# Mutating a nanobody against the transcriptional repressor TraM

Target, transcriptional repressor TraM: MDEGVAAVRLRFPTRVQAINELASRDVIFCEICQDFAEAQTELARWEAASSDPVRDDRVAEYKELLAALGREIEDALARATVVSLHRSPGPRPV

Starting nanobody: QVQLVETGGGLVQPGGSLRLSCTASGFTISDSYMNWVRQAPGKGLEWLSGIYRSTGLTYYADSVKGRFTISRDNAKNTLYLQMNSLQPDDTAVYFCAKAPGLEVRGLRDPDYLAYWGQGTQVTVSS

The predicted pose of the binder on its target:
Amino acid sequence: MDEGVAAVRLRFPTRVQAINELASRDVIFCEICQDFAEAQTELARWEAASSDPVRDDRVAEYKELLAALGREIEDALARATVVSLHRSPGPRPV
Amino acid sequence: QVQLVETGGGLVQPGGSLRLSCTASGFTISDSYMNWVRQAPGKGLEWLSGIYRSTGLTYYADSVKGRFTISRDNAKNTLYLQMNSLQPDDTAVYFCAKAPGLEVRGLRDPDYLAYWGQGTQVTVSS
């Protein structure tokens, strides 16, 4: 299981099925999820770096990046839902 | 094969403007953290600006904030640096550079960057 996708499932617990479905077929979505997890890790590291003179600036930057990645994840899930509602009939299960 | 080629350098008067271009091949720039870095004569690398992946979030060094603007044209796979209000201190070789992967650990750190162009010379002189 991809660590990035796992972090995104924890952040968006009401969207787990949509996350799993999109991650199974969209490599770019998985990469966005991985960046989300890494940004969480970097935010935690900077929050703990209380003596660094740039700490507050870096915390603000990673918070903004996490918010932007979260919006990209939500947008990707919304587009996947719309596409599913309007798509042509797919292959039948074997 | 990752390739980066900078163009648009040259001689400009103080207070002038210049736009640098960086054409990428072998990867899609909107899938990467793309950066501009410069090296003045006899000095180390100075990170200037970055633009992050699909989010398009931009970051600037304090020394260029308000004067320089990073942008990209994803259809042309090309990164830009618009430089305004140029000063003699801006004289340097300018490089575009790419992070090695999908890591966010080096948002402002030129030592993190792995793929570099050959650079383009910018000279600000009266």

All structures and outcomes here are computed predictions rather than measurements, and real binding may differ.

## 1. T55W

In the nanobody's CDR2, T55 rested against target A68 and E72 and shared a backbone hydrogen bond with E72. With tryptophan there, the design was predicted to bind far more weakly than the parent sequence. It had no reliable placement on TraM, perhaps because an indole is too large for a position so close to the helix.

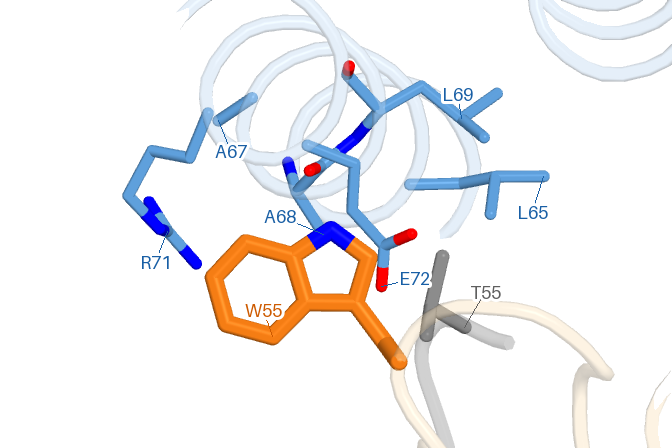
T55W overlaid on the parent pose, with the old side chain gray, the new one orange and target residues, including A68 and E72, blue. Here and below, any dashes link polar atoms that lie close in one sampled model; a bond that most other predictions lack is treated as absent in the text.

## 2. R108S

R108, in CDR3, formed a salt bridge with target E61 while lying against the similarly charged target R58. Predicted affinity fell sharply when it became serine, and no well-defined complex emerged. Losing the salt bridge probably cost more than any relief from repulsion could repay.

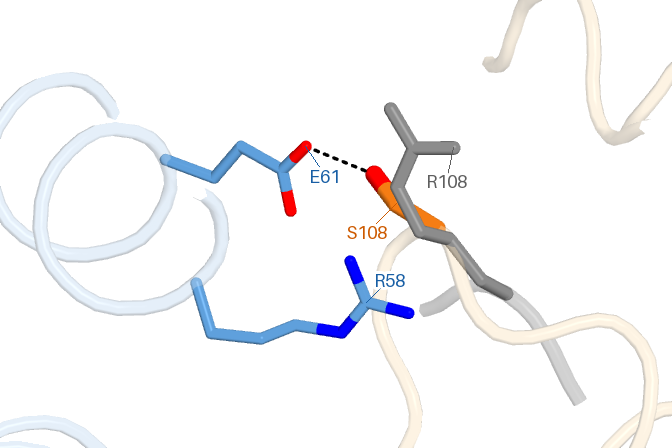
R108S with target R58 and E61.

## 3. L107R

The neighbouring L107, which leaned on target Y62, was changed to arginine. This design scored about level with the parent sequence, so leucine stayed. The arginine made a salt bridge with target E61, but binder V104 lost its backbone hydrogen bond to target Y62, and gain and loss may have cancelled.

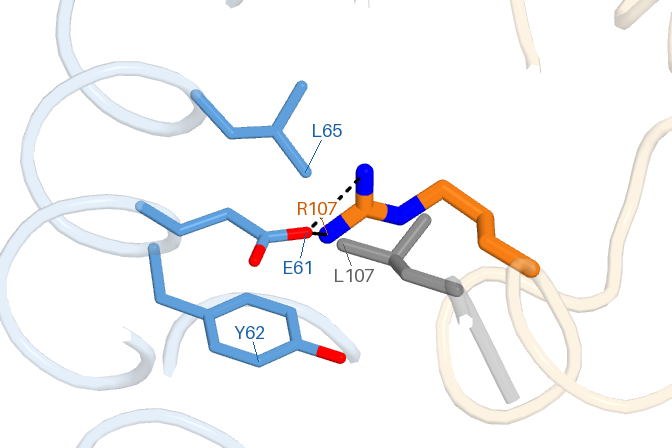
L107R with target E61, Y62 and L65.

## 4. R108E

This mutation reversed the charge of the binder arginine that touched target R58 and paired with E61. The design underperformed badly in silico and could not be placed with confidence. A glutamate might in principle complement R58, but it would also face E61, likely turning an attraction into a repulsion.

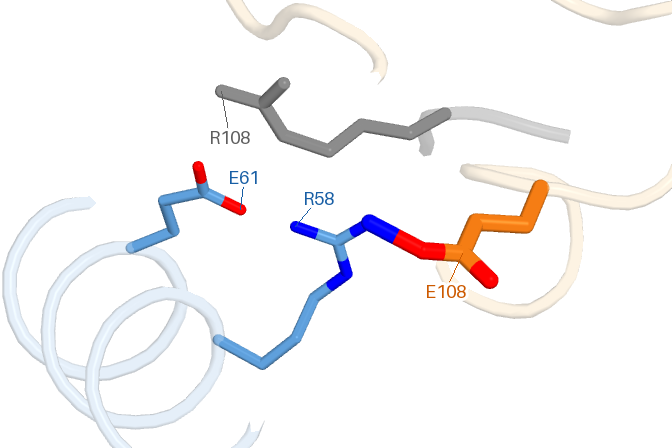
R108E with target R58 and E61.

## 5. L57V

L57 of CDR2, nestled against target E64, L65 and A68, was shortened to valine. The design scored below the parent sequence, and its binding geometry was uncertain. Valine is still hydrophobic, but it branches nearer the backbone and may not reach this patch of helix.

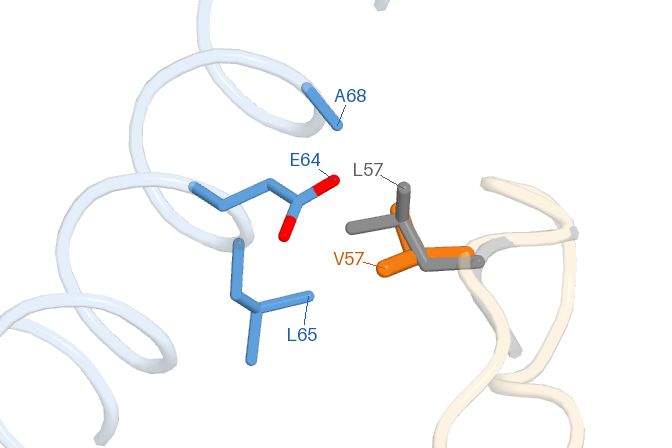
L57V with target E64, L65 and A68.

## 6. R53L

Leucine replaced R53, the CDR2 residue that formed salt bridges with target E31 and D35 and also lay against D35. Predicted binding became much weaker, with no convincing docked arrangement. A hydrocarbon side chain offers these carboxylates neither charge nor hydrogen bonds, which plausibly explains the loss.

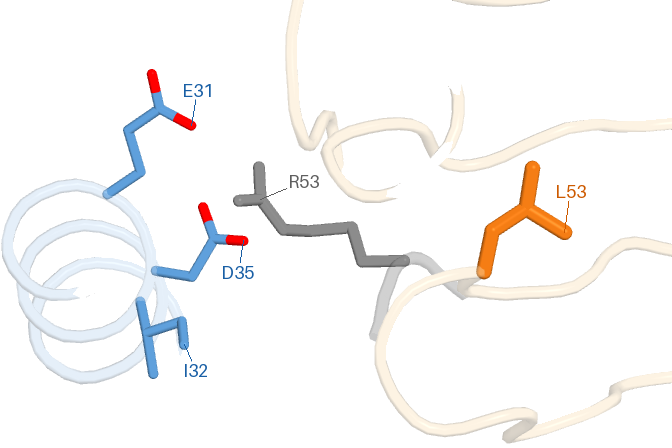
R53L overlaid on the parent pose, with target E31, I32 and D35.

## 7. R108H

Histidine took the place of binder R108, the partner of target E61 and neighbour of R58. The design underperformed the parent sequence in silico. H108 touched both residues and hydrogen-bonded to E61, while binder Y52 gained packing against target D35. Histidine is mostly neutral, so it probably replaced only part of what the salt bridge supplied.

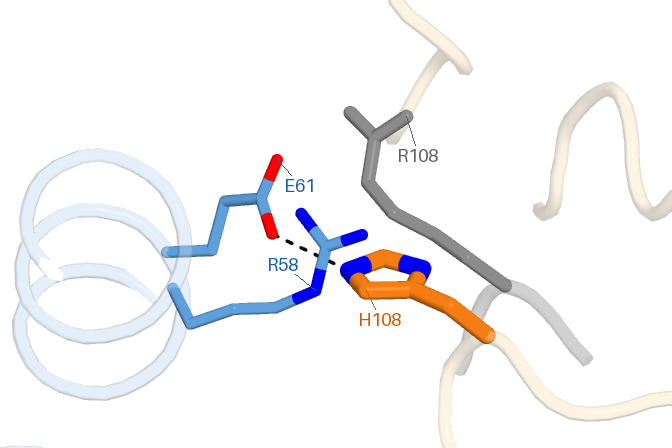
R108H with target R58 and E61.

## 8. P100Y

The parent sequence was still the starting nanobody when P100, a CDR3 residue with no persistent target contact, became tyrosine. Predicted affinity rose, and the mutation was carried forward. Y100 made no lasting contact either, so the interface does not explain the gain. Removing proline's backbone restriction may have let the loop settle more favourably.

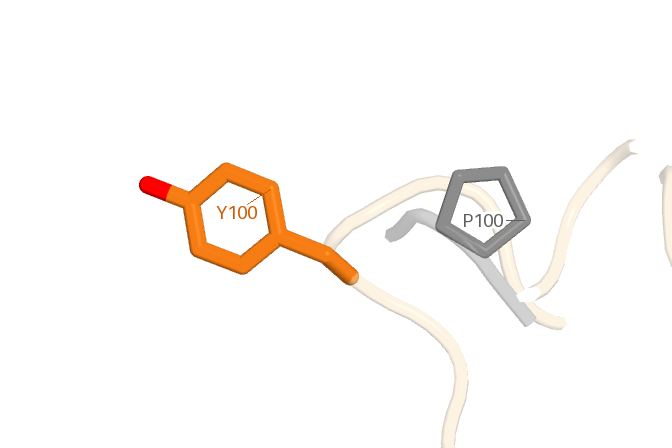
P100Y, with no target residue near enough to be drawn.

## 9. V104Y

In the new parent sequence, V104 of CDR3 sat among target D35, E38, A39 and Y62, with a backbone hydrogen bond to Y62. The tyrosine design scored far below it and was dropped.

Y104 hydrogen-bonded to the backbone of target D35 and A39 and touched both, along with E38 and L65. Binder Y52 and R105 gained contact with target L69 and E38, respectively. However, binder R53 exchanged its salt bridge to target E31 for one to E72, and binder T55 lost its backbone hydrogen bond to E72. The large ring seems to have made its contacts at the price of shifting CDR2.

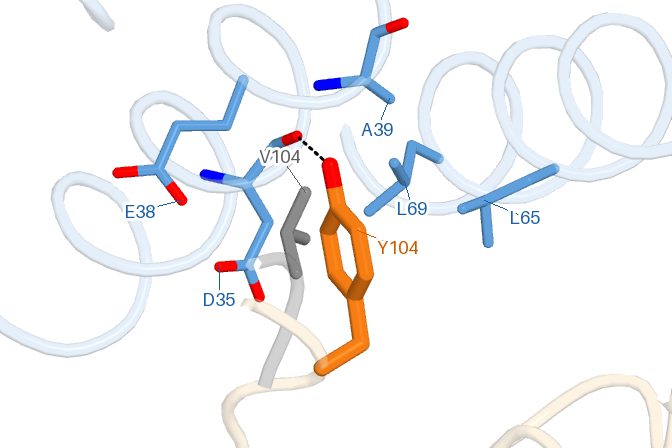
V104Y, with the parent binder overlaid on the new pose, near target D35, E38, A39, L65 and L69.

## 10. D109S

D109, another CDR3 residue without a consistent target contact, was mutated to serine. The design was predicted to bind more tightly and became the parent sequence, now carrying both P100Y and D109S.

S109 did not engage TraM either, but the interface shifted. Binder L102 gained packing and a backbone hydrogen bond with target D35, and binder Y52 reached target L69, while binder V104 withdrew from target D35, E38 and A39. The effect was presumably indirect, through a reshaped loop, less negative charge near an acidic surface, or both.

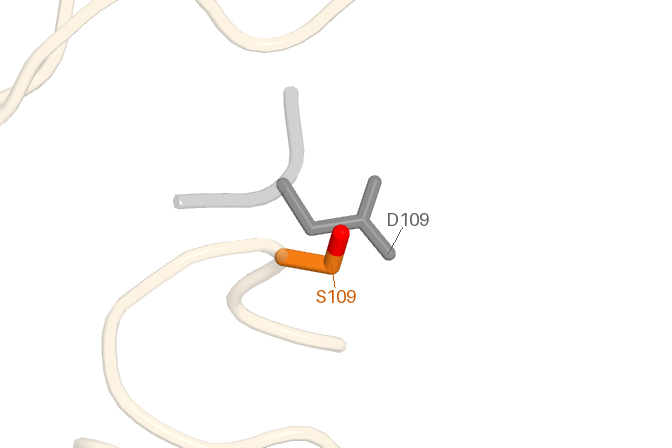
D109S, with no target residue within drawing range.

## 11. R108Y

Binder R108 still bridged to target E61 and lay along R58 when it was exchanged for tyrosine. Predicted affinity fell steeply. Y108 contacted target R58 and Y62 and hydrogen-bonded to E61, and binder V104 returned to target D35 and A39. Meanwhile binder D31 left target I28, and target D35 lost its packing with binder Y52 and its backbone hydrogen bond with binder L102. As with histidine, a neutral hydrogen bond apparently could not stand in for the charge pair.

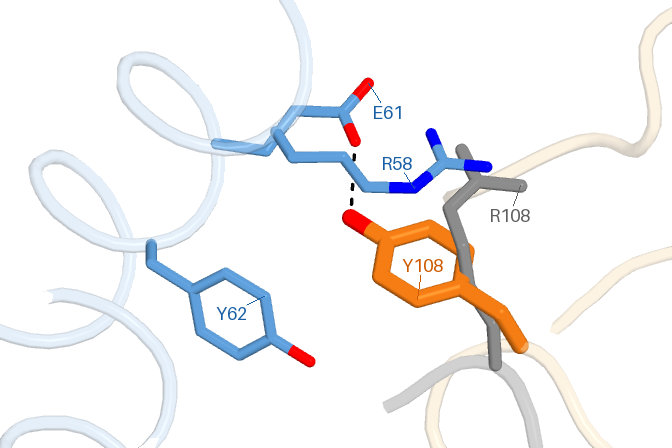
R108Y with target R58, E61 and Y62.

## 12. Y52S

Y52 of CDR2 hydrogen-bonded to target D35 and lay against D35, L65 and L69. Cutting it back to serine gave a design that scored far below the parent sequence and lacked a dependable pose. Serine keeps a hydroxyl, but probably cannot carry it out to the aspartate, and it has no ring to cover the leucines.

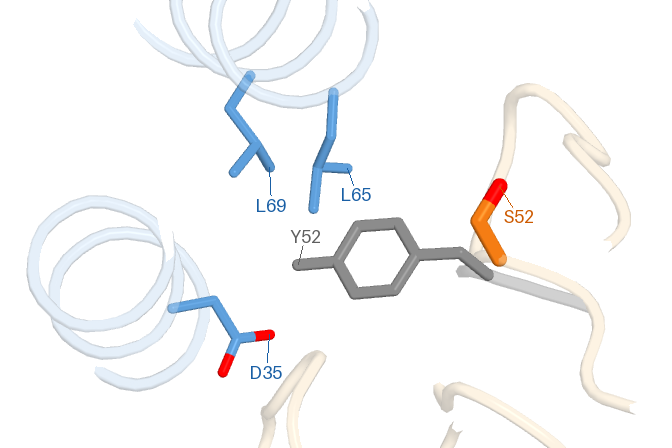
Y52S overlaid on the parent pose, with target D35, L65 and L69.

## 13. R108L

Leucine was substituted for binder R108, which had its salt bridge to target E61 and its contact with R58. The design was predicted to bind far more weakly. L108 still touched R58 but had no interaction with E61. Binder L107 lost a backbone hydrogen bond to target Y62, although binder V104 regained target E38. Packing alone therefore seemed insufficient at position 108.

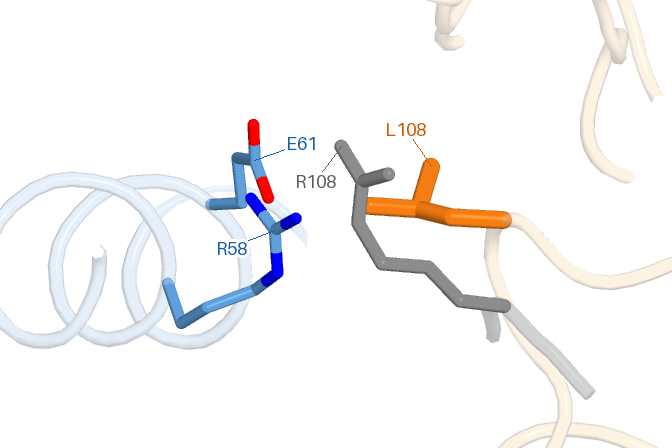
R108L with target R58 and E61.

## 14. R108G

Glycine removed altogether the binder side chain that met target R58 and E61. In silico, this design underperformed by a wide margin, and its position on TraM was unresolved. The missing salt bridge is again the simplest reading, possibly compounded by a more flexible loop.

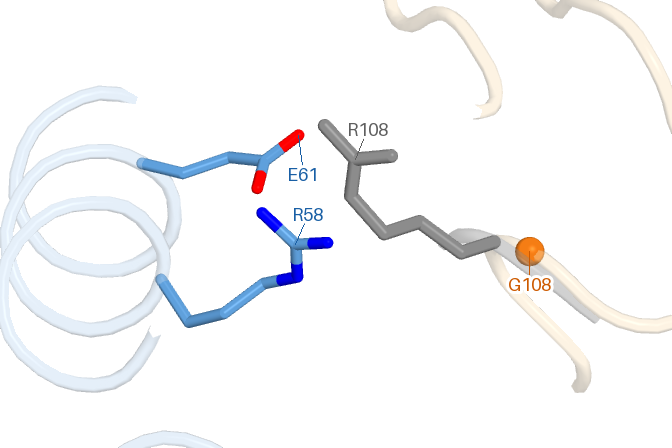
R108G overlaid on the parent pose, with target R58 and E61.

## 15. L107F

In this parent sequence, binder L107 contacted target Y62 and L65 and made a backbone hydrogen bond to Y62. With phenylalanine, predicted affinity fell. The ring still met both target residues, but the hydrogen bond was gone, suggesting that a stiffer, bulkier side chain nudged the backbone out of place.

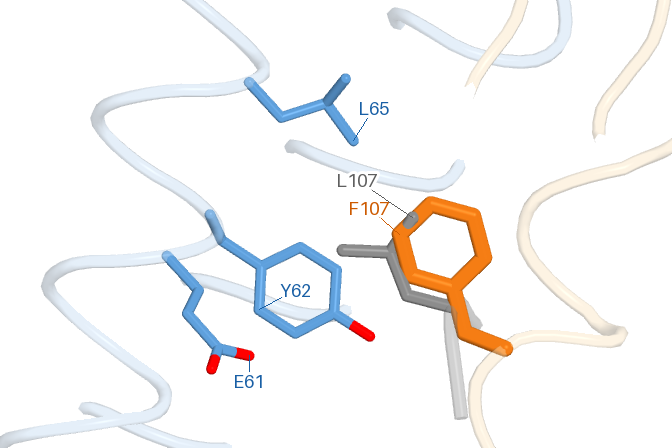
L107F with target E61, Y62 and L65.

## 16. E103G

E103 of CDR3, which only grazed target E38, became glycine. The design scored far below the parent sequence. G103 had no stable target contact, and the backbone hydrogen bonds from binder L102 to target D35 and from binder L107 to target Y62 disappeared. Binder Y52 let go of target L69, while binder V104 moved back onto target D35, E38 and A39. This largely undid the rearrangement seen with D109S, so E103 may help to hold the loop's shape.

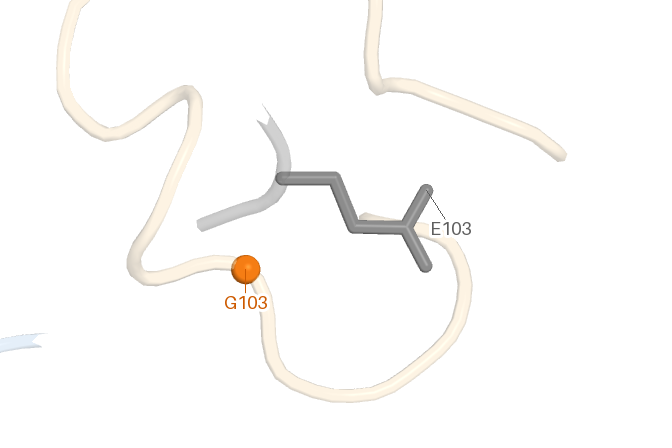
E103G, with the parent binder overlaid on the new pose and no target residue close enough to show.

## The best design and what TraM wants from a binder

The best was design 10, carrying P100Y and D109S: QVQLVETGGGLVQPGGSLRLSCTASGFTISDSYMNWVRQAPGKGLEWLSGIYRSTGLTYYADSVKGRFTISRDNAKNTLYLQMNSLQPDDTAVYFCAKAYGLEVRGLRSPDYLAYWGQGTQVTVSS

It was predicted to bind far more tightly than the starting nanobody, although the modelled interface was only moderately confident.

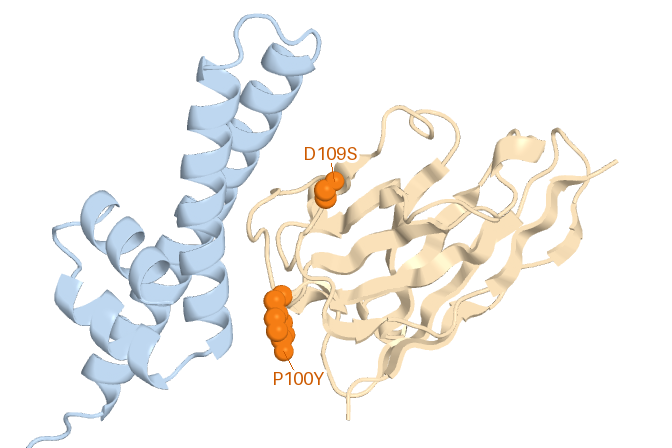
The final complex, with TraM pale blue, the nanobody pale orange and the side chains that differ from the start as orange spheres.

The modelled site was a helical, largely acidic surface with a hydrophobic patch at target Y62, L65, A68 and L69. Against it, the predictions favor long, positively charged side chains at binder positions 53 and 108, with R53 facing target E31 and D35 and R108 facing E61. Every replacement tried for R108 lowered predicted affinity, despite the like charge of target R58 beside it.

In CDR2 they also favor tyrosine at 52, to span target D35 and the leucines, a small residue such as threonine at 55, and leucine's reach at 57. Binder S54 and Y59 contacted target E72 and E61, respectively, but were not tested. In CDR3 they favor a loop that lets L102 and L107 pack and make backbone hydrogen bonds with target D35 and Y62. Leucine suited 107, where arginine was tolerated in the starting sequence and phenylalanine later did worse. Tyrosine at 100 and serine at 109 helped without steady contacts of their own.

The predictions argue against removing either arginine, shortening Y52 or L57, putting glycine at 103, or introducing large aromatics at 55 or 104, even when, as at 104, the ring makes new contacts.